Editing an antibody against an anti-sigma factor

The target, an Actinomycetes anti-sigma factor or possibly one domain of it: MLATAAAAFAVGWLVRPTPPPPPLESVAVQVSDPDISATADVVPHTWGVEVKLSGSGFTAGEVYRVAVLEEDGDAAPAGAFLGTGPAELDCNLNSPVLRTDAEGFVVVDASGAVVLSSEF

The starting antibody Fv, with its heavy and light variable domains: VH: QVQLVQSGAEVKKPGASVKVSCKASGYTFDSYIINWVRQATGQGLEWMGWILPKLGYRGYAQKFQGRVTMTRNTSISTAYMELSSLRSEDTAVYYCARSTARRFFRNFAYWGQGTTVTVSS VL: QSVLTQPPSVSAAPGQKVTISCSGSSSKIGTYSVSWYQQLPGTAPKLLIYDNNERPSGIPDRFSGSKSGTSATLGITGLQTGDEADYYCGTRLGSFLTPRVFGGGTKLTVL

The site combines target strands, which carry the hydrophobic L69, V106 and V108, with loops that include an acidic stretch from E70 to D74 and a segment from S111 to V114. Residues are numbered sequentially along each chain, not by an antibody convention. Nothing here is measured in a laboratory: both the structures and the effects of the edits are computed predictions.

At the start, CDR-H2 lays heavy W50 against target V114 and heavy Y57 against target V106 and V108, while heavy R58 pairs its backbone with that of target G112 and V114. In CDR-H3, heavy R102 forms a salt bridge with target D74. CDR-L3 sets light F96 against target L69, G104 and V106. Each round is compared with the working design, meaning the best sequence so far.

Round 1. Taken alone, the heavy F104H variant is predicted to bind about as tightly as the working design. In CDR-H3, the phenylalanine rests against target L69, whereas the smaller, more polar histidine finds no lasting partner. Giving up this hydrophobic contact appears to cost little, perhaps because light F96 also covers that leucine. With no gain in sight, heavy F104 stays.

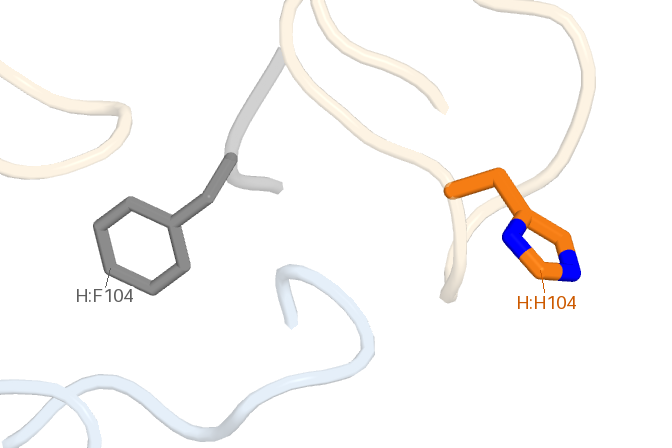
Heavy F104H is shown with the old binder laid onto the new pose and no target residue near enough to draw; in the close-ups, old side chains are gray, new ones orange and target residues blue. Throughout, dashed lines are the polar contacts of just the one model drawn; the description keeps to bonds found in a majority of the models.

Round 2. Predicted binding strength for the light T98N variant is higher than for the working design. This CDR-L3 threonine only grazes target Q30, and the asparagine has no steady contact of its own. The differences lie elsewhere: light R92 gains a salt bridge with target E103, light F96 reaches target S117, and light L97 meets target V31, although heavy Y57 loses touch with target V106. The edit may act indirectly, letting the loop settle so that neighbouring side chains fit better. Light T98N is carried forward.

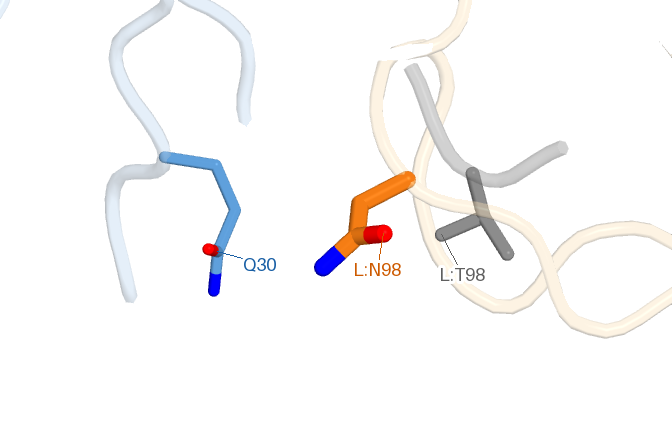
Light T98N is shown beside target Q30.

Round 3. The edit is light F96S, and computed affinity for the target worsens sharply. In the working design, this CDR-L3 ring lies across target L69, V106, S117 and E119. With serine there, the antibody can no longer be placed on the target with confidence, so there are no new contacts to interpret. A small hydroxyl side chain probably cannot replace the broad nonpolar surface that phenylalanine offers these strands. Light F96 is retained.

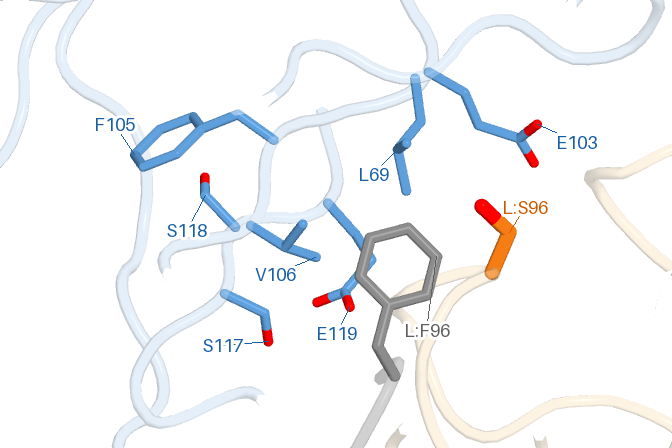
Light F96S is laid onto the earlier design's pose, among target residues including L69, V106, S117 and E119.

Round 4. Versus the working design, heavy G59Q is predicted to bind far worse. The CDR-H2 glycine scarcely reaches target V114, while glutamine presses against it. However, heavy W50 loses its own contact with that valine, the salt bridge from heavy R102 to target D74 disappears, and light L97 leaves target V31. A likely reading is that glycine leaves room for a close approach, and the added bulk disturbs the surrounding fit. The edit is dropped, a reminder to weigh any new contact against those that vanish.

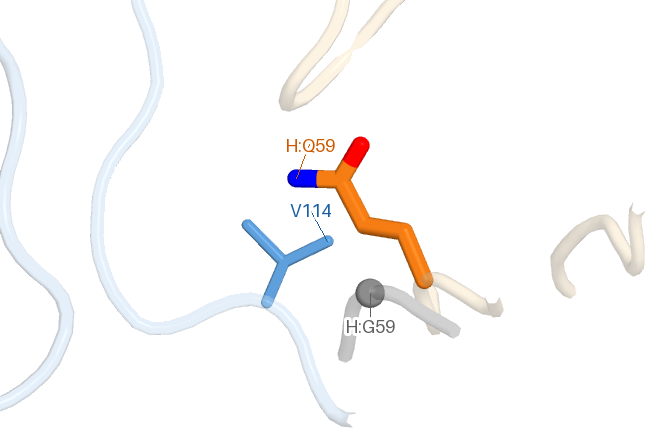
Heavy G59Q is shown next to target V114.

Round 5. After heavy Y57V, the modelled affinity for the target is much lower. The CDR-H2 tyrosine leans on target V108, and the valine variant yields no reliable binding arrangement. Valine is hydrophobic, but it is short and branches close to the backbone, so it may lack the reach and flat face needed to cover this strand. The working design keeps heavy Y57.

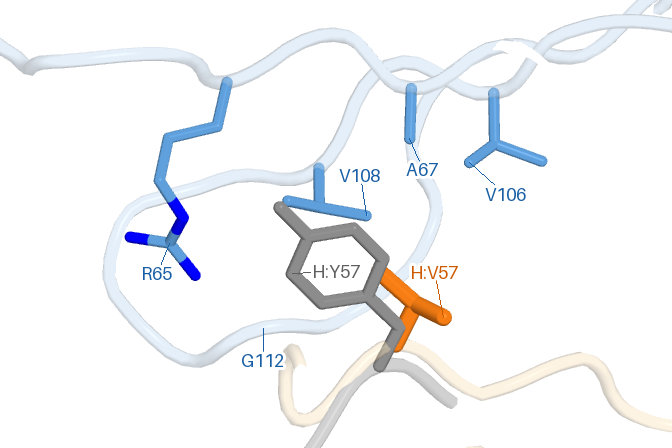
Heavy Y57V is shown with target R65, A67, V106, V108 and G112.

Round 6. Put simply, light S95H is expected to make the antibody stick less tightly. The CDR-L3 serine sits against target Q30. Histidine instead contacts target S118 and E119 and forms a hydrogen bond to the backbone of the latter. These contacts look reasonable and do not themselves explain the loss, though a ring may be awkward to accommodate here. Light S95 remains.

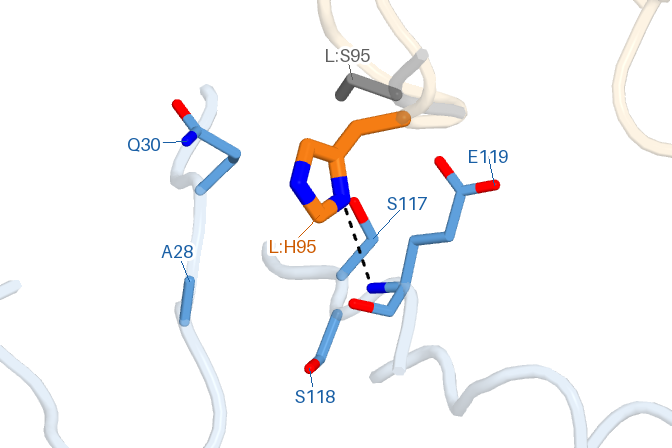
Light S95H is shown with target A28, Q30, S117, S118 and E119.

Round 7. Taken alone, the light S95R variant may well bind less tightly than the working design, according to the prediction. Arginine trades the serine's contact with target Q30 for a salt bridge with target E103, and it touches target E119 and makes a backbone hydrogen bond to it. Meanwhile, light R92 loses its bridge to target E103, heavy R102 loses its bridge to target D74, and light F96 slips off target S117. The new charge seems to take over a partner that was already engaged. Both larger replacements fare worse, suggesting that a small residue suits this position, and serine is kept.

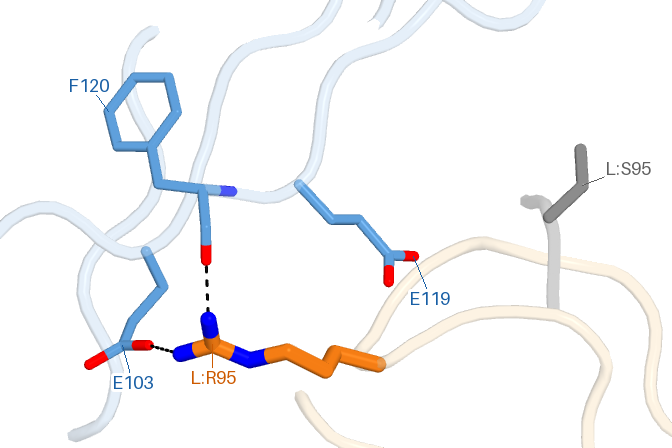
Light S95R is shown near target E103, E119 and F120, with the old binder laid onto the new pose.

Round 8. Computed binding strength for the heavy R58V variant seems level with the working design. Valine gives up the arginine's hydrogen bond to the backbone of target S111 and its packing against target G112. It still touches target A113 and preserves the backbone pairing with target G112 and V114. That pairing needs no particular side-chain group, which may explain why CDR-H2 tolerates so different a residue. The edit is not adopted.

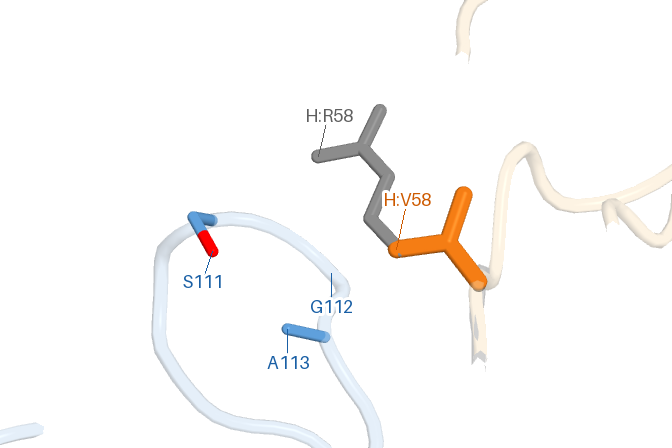
Heavy R58V is shown alongside target S111, G112 and A113.

Round 9. The edit is heavy R58K, and predicted affinity improves. Lysine reproduces the arginine's contacts, including the hydrogen bond to the backbone of target S111 and the pairing with target G112 and V114. Farther away, heavy R103 in CDR-H3 gains a salt bridge with target E71. The local contacts do not account for the improvement, although a subtle shift in how the antibody sits could favor that distant bridge. Heavy R58K joins light T98N in the working design.

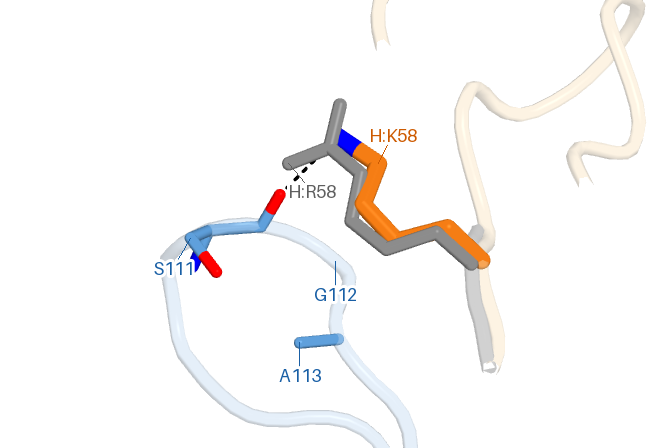
Heavy R58K is shown alongside target S111, G112 and A113.

Round 10. Versus the updated working design, light F96S binds worse in the prediction. The phenylalanine now covers target L69, G104, V106 and S117, while serine holds no persistent contact. The penalty is less severe than in round 3, but it points the same way. Seeing a loss in both backgrounds strengthens the inference that this patch needs a large hydrophobic partner, and light F96 stays.

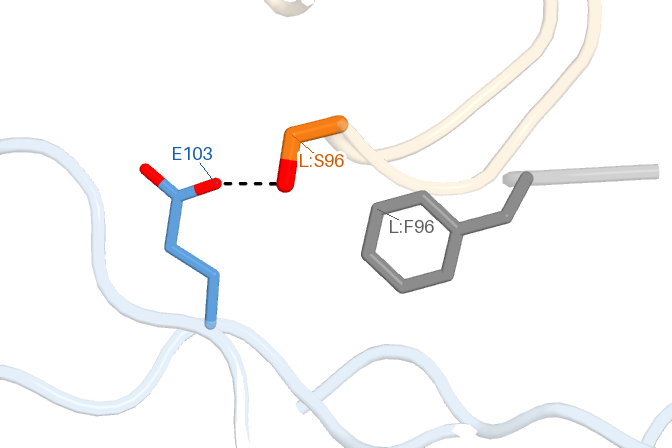
Light F96S is shown near target E103, with the old binder laid onto the new pose.

Round 11. After heavy K58M, the expected affinity is lower. Methionine maintains the backbone pairing and lies against target G112 and A113, but it lacks lysine's amino group and loses the hydrogen bond to target S111. Heavy Y57 also parts from target A67. The missing bond is unlikely to be the whole story, since valine loses it at no evident cost relative to arginine. Lysine may instead support a better overall seating of the loop, and it is retained.

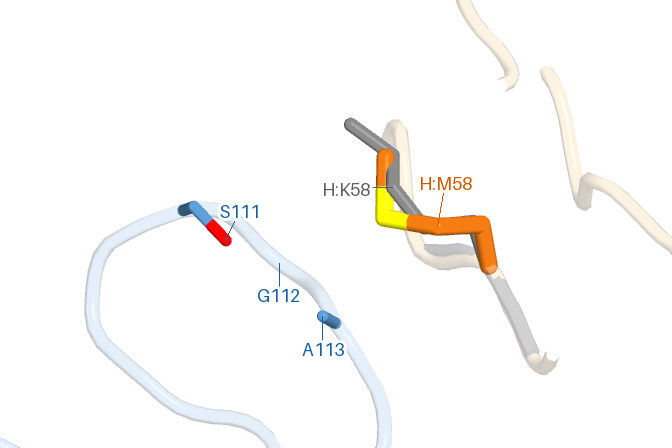
Heavy K58M is shown with target S111, G112 and A113.

Round 12. Put simply, heavy Y57Q is predicted to make the antibody stick far less tightly. The tyrosine nestles against target A67 and V108, and with glutamine no trustworthy pose emerges. Together with round 5, this shows that neither a short hydrophobic residue nor a flexible polar one stands in for it. The aromatic ring is plausibly what matters, so heavy Y57 is left in place.

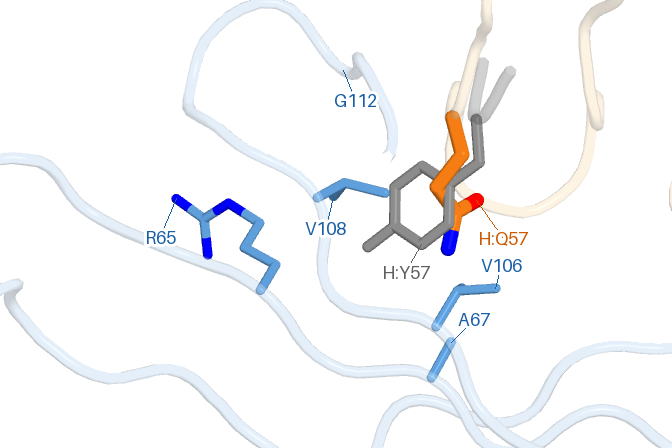
Heavy Y57Q is shown with target R65, A67, V106, V108 and G112.

Round 13. Taken alone, the light R92N variant is modelled as binding about as tightly as the working design. At this stage the CDR-L3 arginine forms a salt bridge with target E119. Asparagine has no stable contact, and light S95 also loses its backbone hydrogen bond to that glutamate. Such polar interactions can be worth little overall because water competes for both partners, which may be the case here. The working design is unchanged.

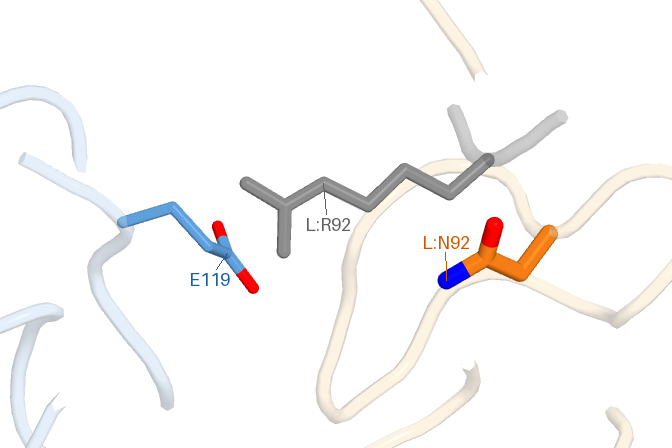
Light R92N is shown with target E119.

Round 14. Modelled binding strength for the heavy R103Y variant seems lower than for the working design. The CDR-H3 arginine lies along target E71 and forms a salt bridge with it. Tyrosine instead meets target G73 and D74, hydrogen bonding to the aspartate. These contacts apparently do not repay what is lost, possibly because a rigid ring fits poorly against the acidic loop. The edit is set aside.

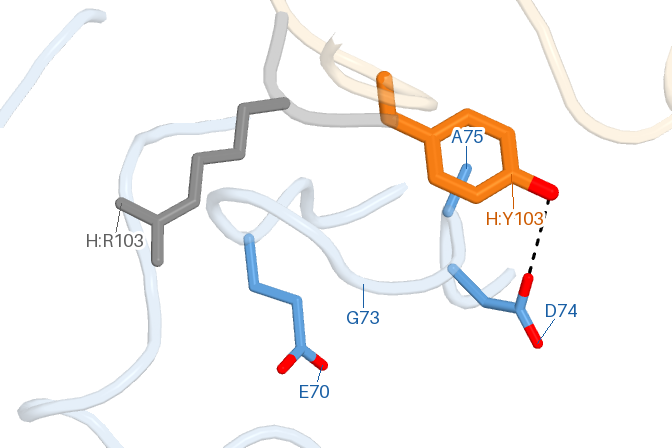
Heavy R103Y is shown near target E70, G73, D74 and A75, with the old binder laid onto the new pose.

Round 15. The edit is light Y32I, and computed affinity is roughly maintained. This CDR-L1 tyrosine hydrogen bonds to target E119 in the starting design but by now only brushes it. Isoleucine makes no consistent contact, and the salt bridge from light R92 to target E119 is lost. As in round 13, that bridge appears dispensable. Light Y32 is kept.

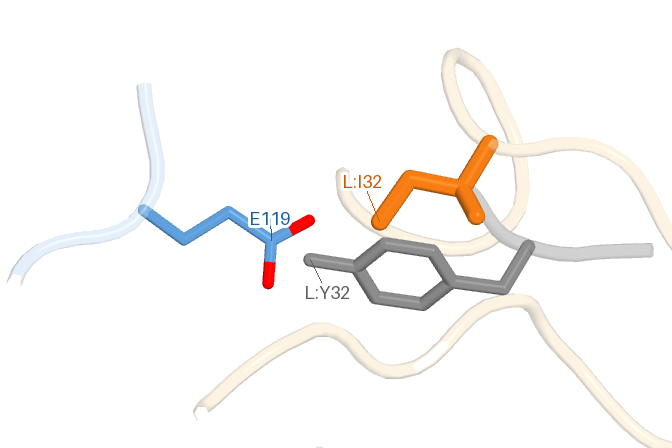
Light Y32I is shown with target E119.

Round 16. Versus the working design, heavy R103S is predicted to bind better. Serine gives up the salt bridge with target E71, but it hydrogen bonds to the backbone of target E70 and G73 and tucks against target D74 and A75. Tyrosine and serine both remove the charge, with opposite outcomes, so size and hydrogen-bond geometry probably decide the matter. A short side chain may let CDR-H3 draw close to the target loop's main chain. Heavy R103S is carried forward.

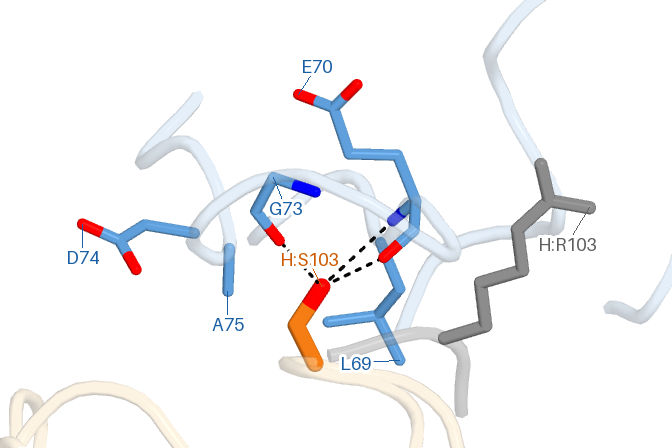
Heavy R103S is shown near target L69, E70, G73, D74 and A75, with the old binder laid onto the new pose.

Round 17. After light G94S, the predicted affinity is about the same. Glycine and serine alike only skim target E119 from this CDR-L3 position. Heavy R102 picks up a contact with target D72, without an evident benefit. There seems to be room for a small side chain but little for it to do, and the edit is not kept.

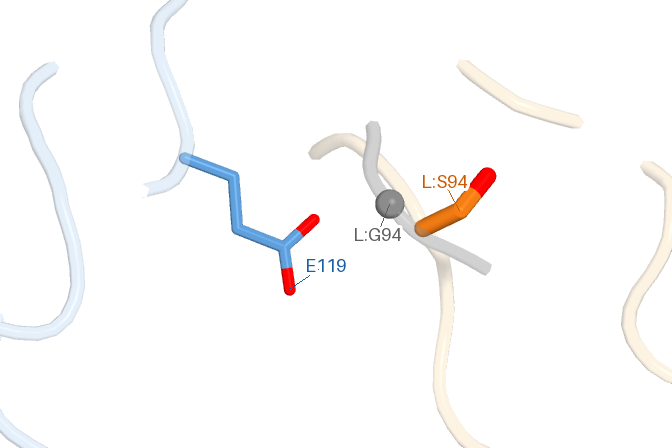
Light G94S is shown with target E119.

The best design overall combines heavy R58K/R103S with light T98N. It has a confidently modelled interface and is predicted to bind far better than the starting antibody.

Its sequence: VH: QVQLVQSGAEVKKPGASVKVSCKASGYTFDSYIINWVRQATGQGLEWMGWILPKLGYKGYAQKFQGRVTMTRNTSISTAYMELSSLRSEDTAVYYCARSTARSFFRNFAYWGQGTTVTVSS VL: QSVLTQPPSVSAAPGQKVTISCSGSSSKIGTYSVSWYQQLPGTAPKLLIYDNNERPSGIPDRFSGSKSGTSATLGITGLQTGDEADYYCGTRLGSFLNPRVFGGGTKLTVL

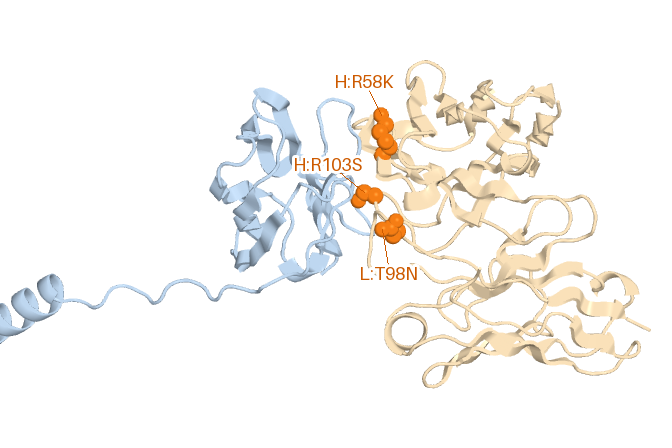
The final complex is shown with the target in pale blue, the antibody in pale orange and the side chains that differ from the start as orange spheres.

Against this target, the predictions favor aromatic rings over the hydrophobic strands: light F96 on target L69 and V106, and heavy Y57 on target A67 and V108. Along the target loop from S111 to V114, they favor backbone pairing through heavy position 58, where lysine is the best residue tried, followed by glycine at heavy 59. At the acidic loop, a small hydrogen-bonding serine is preferred at heavy 103, while in the final model heavy K54 and R102 pair with target D74 and heavy R106 with target E71. In CDR-L3, serine suits light 95, and asparagine at light 98 seems to help indirectly.

Heavy 104 and light 32, 92 and 94 each tolerate the replacement tried. What the predictions discourage is removing the ring at heavy 57 or light 96, adding bulk at heavy 59 or light 95, and placing methionine at heavy 58 or tyrosine at heavy 103.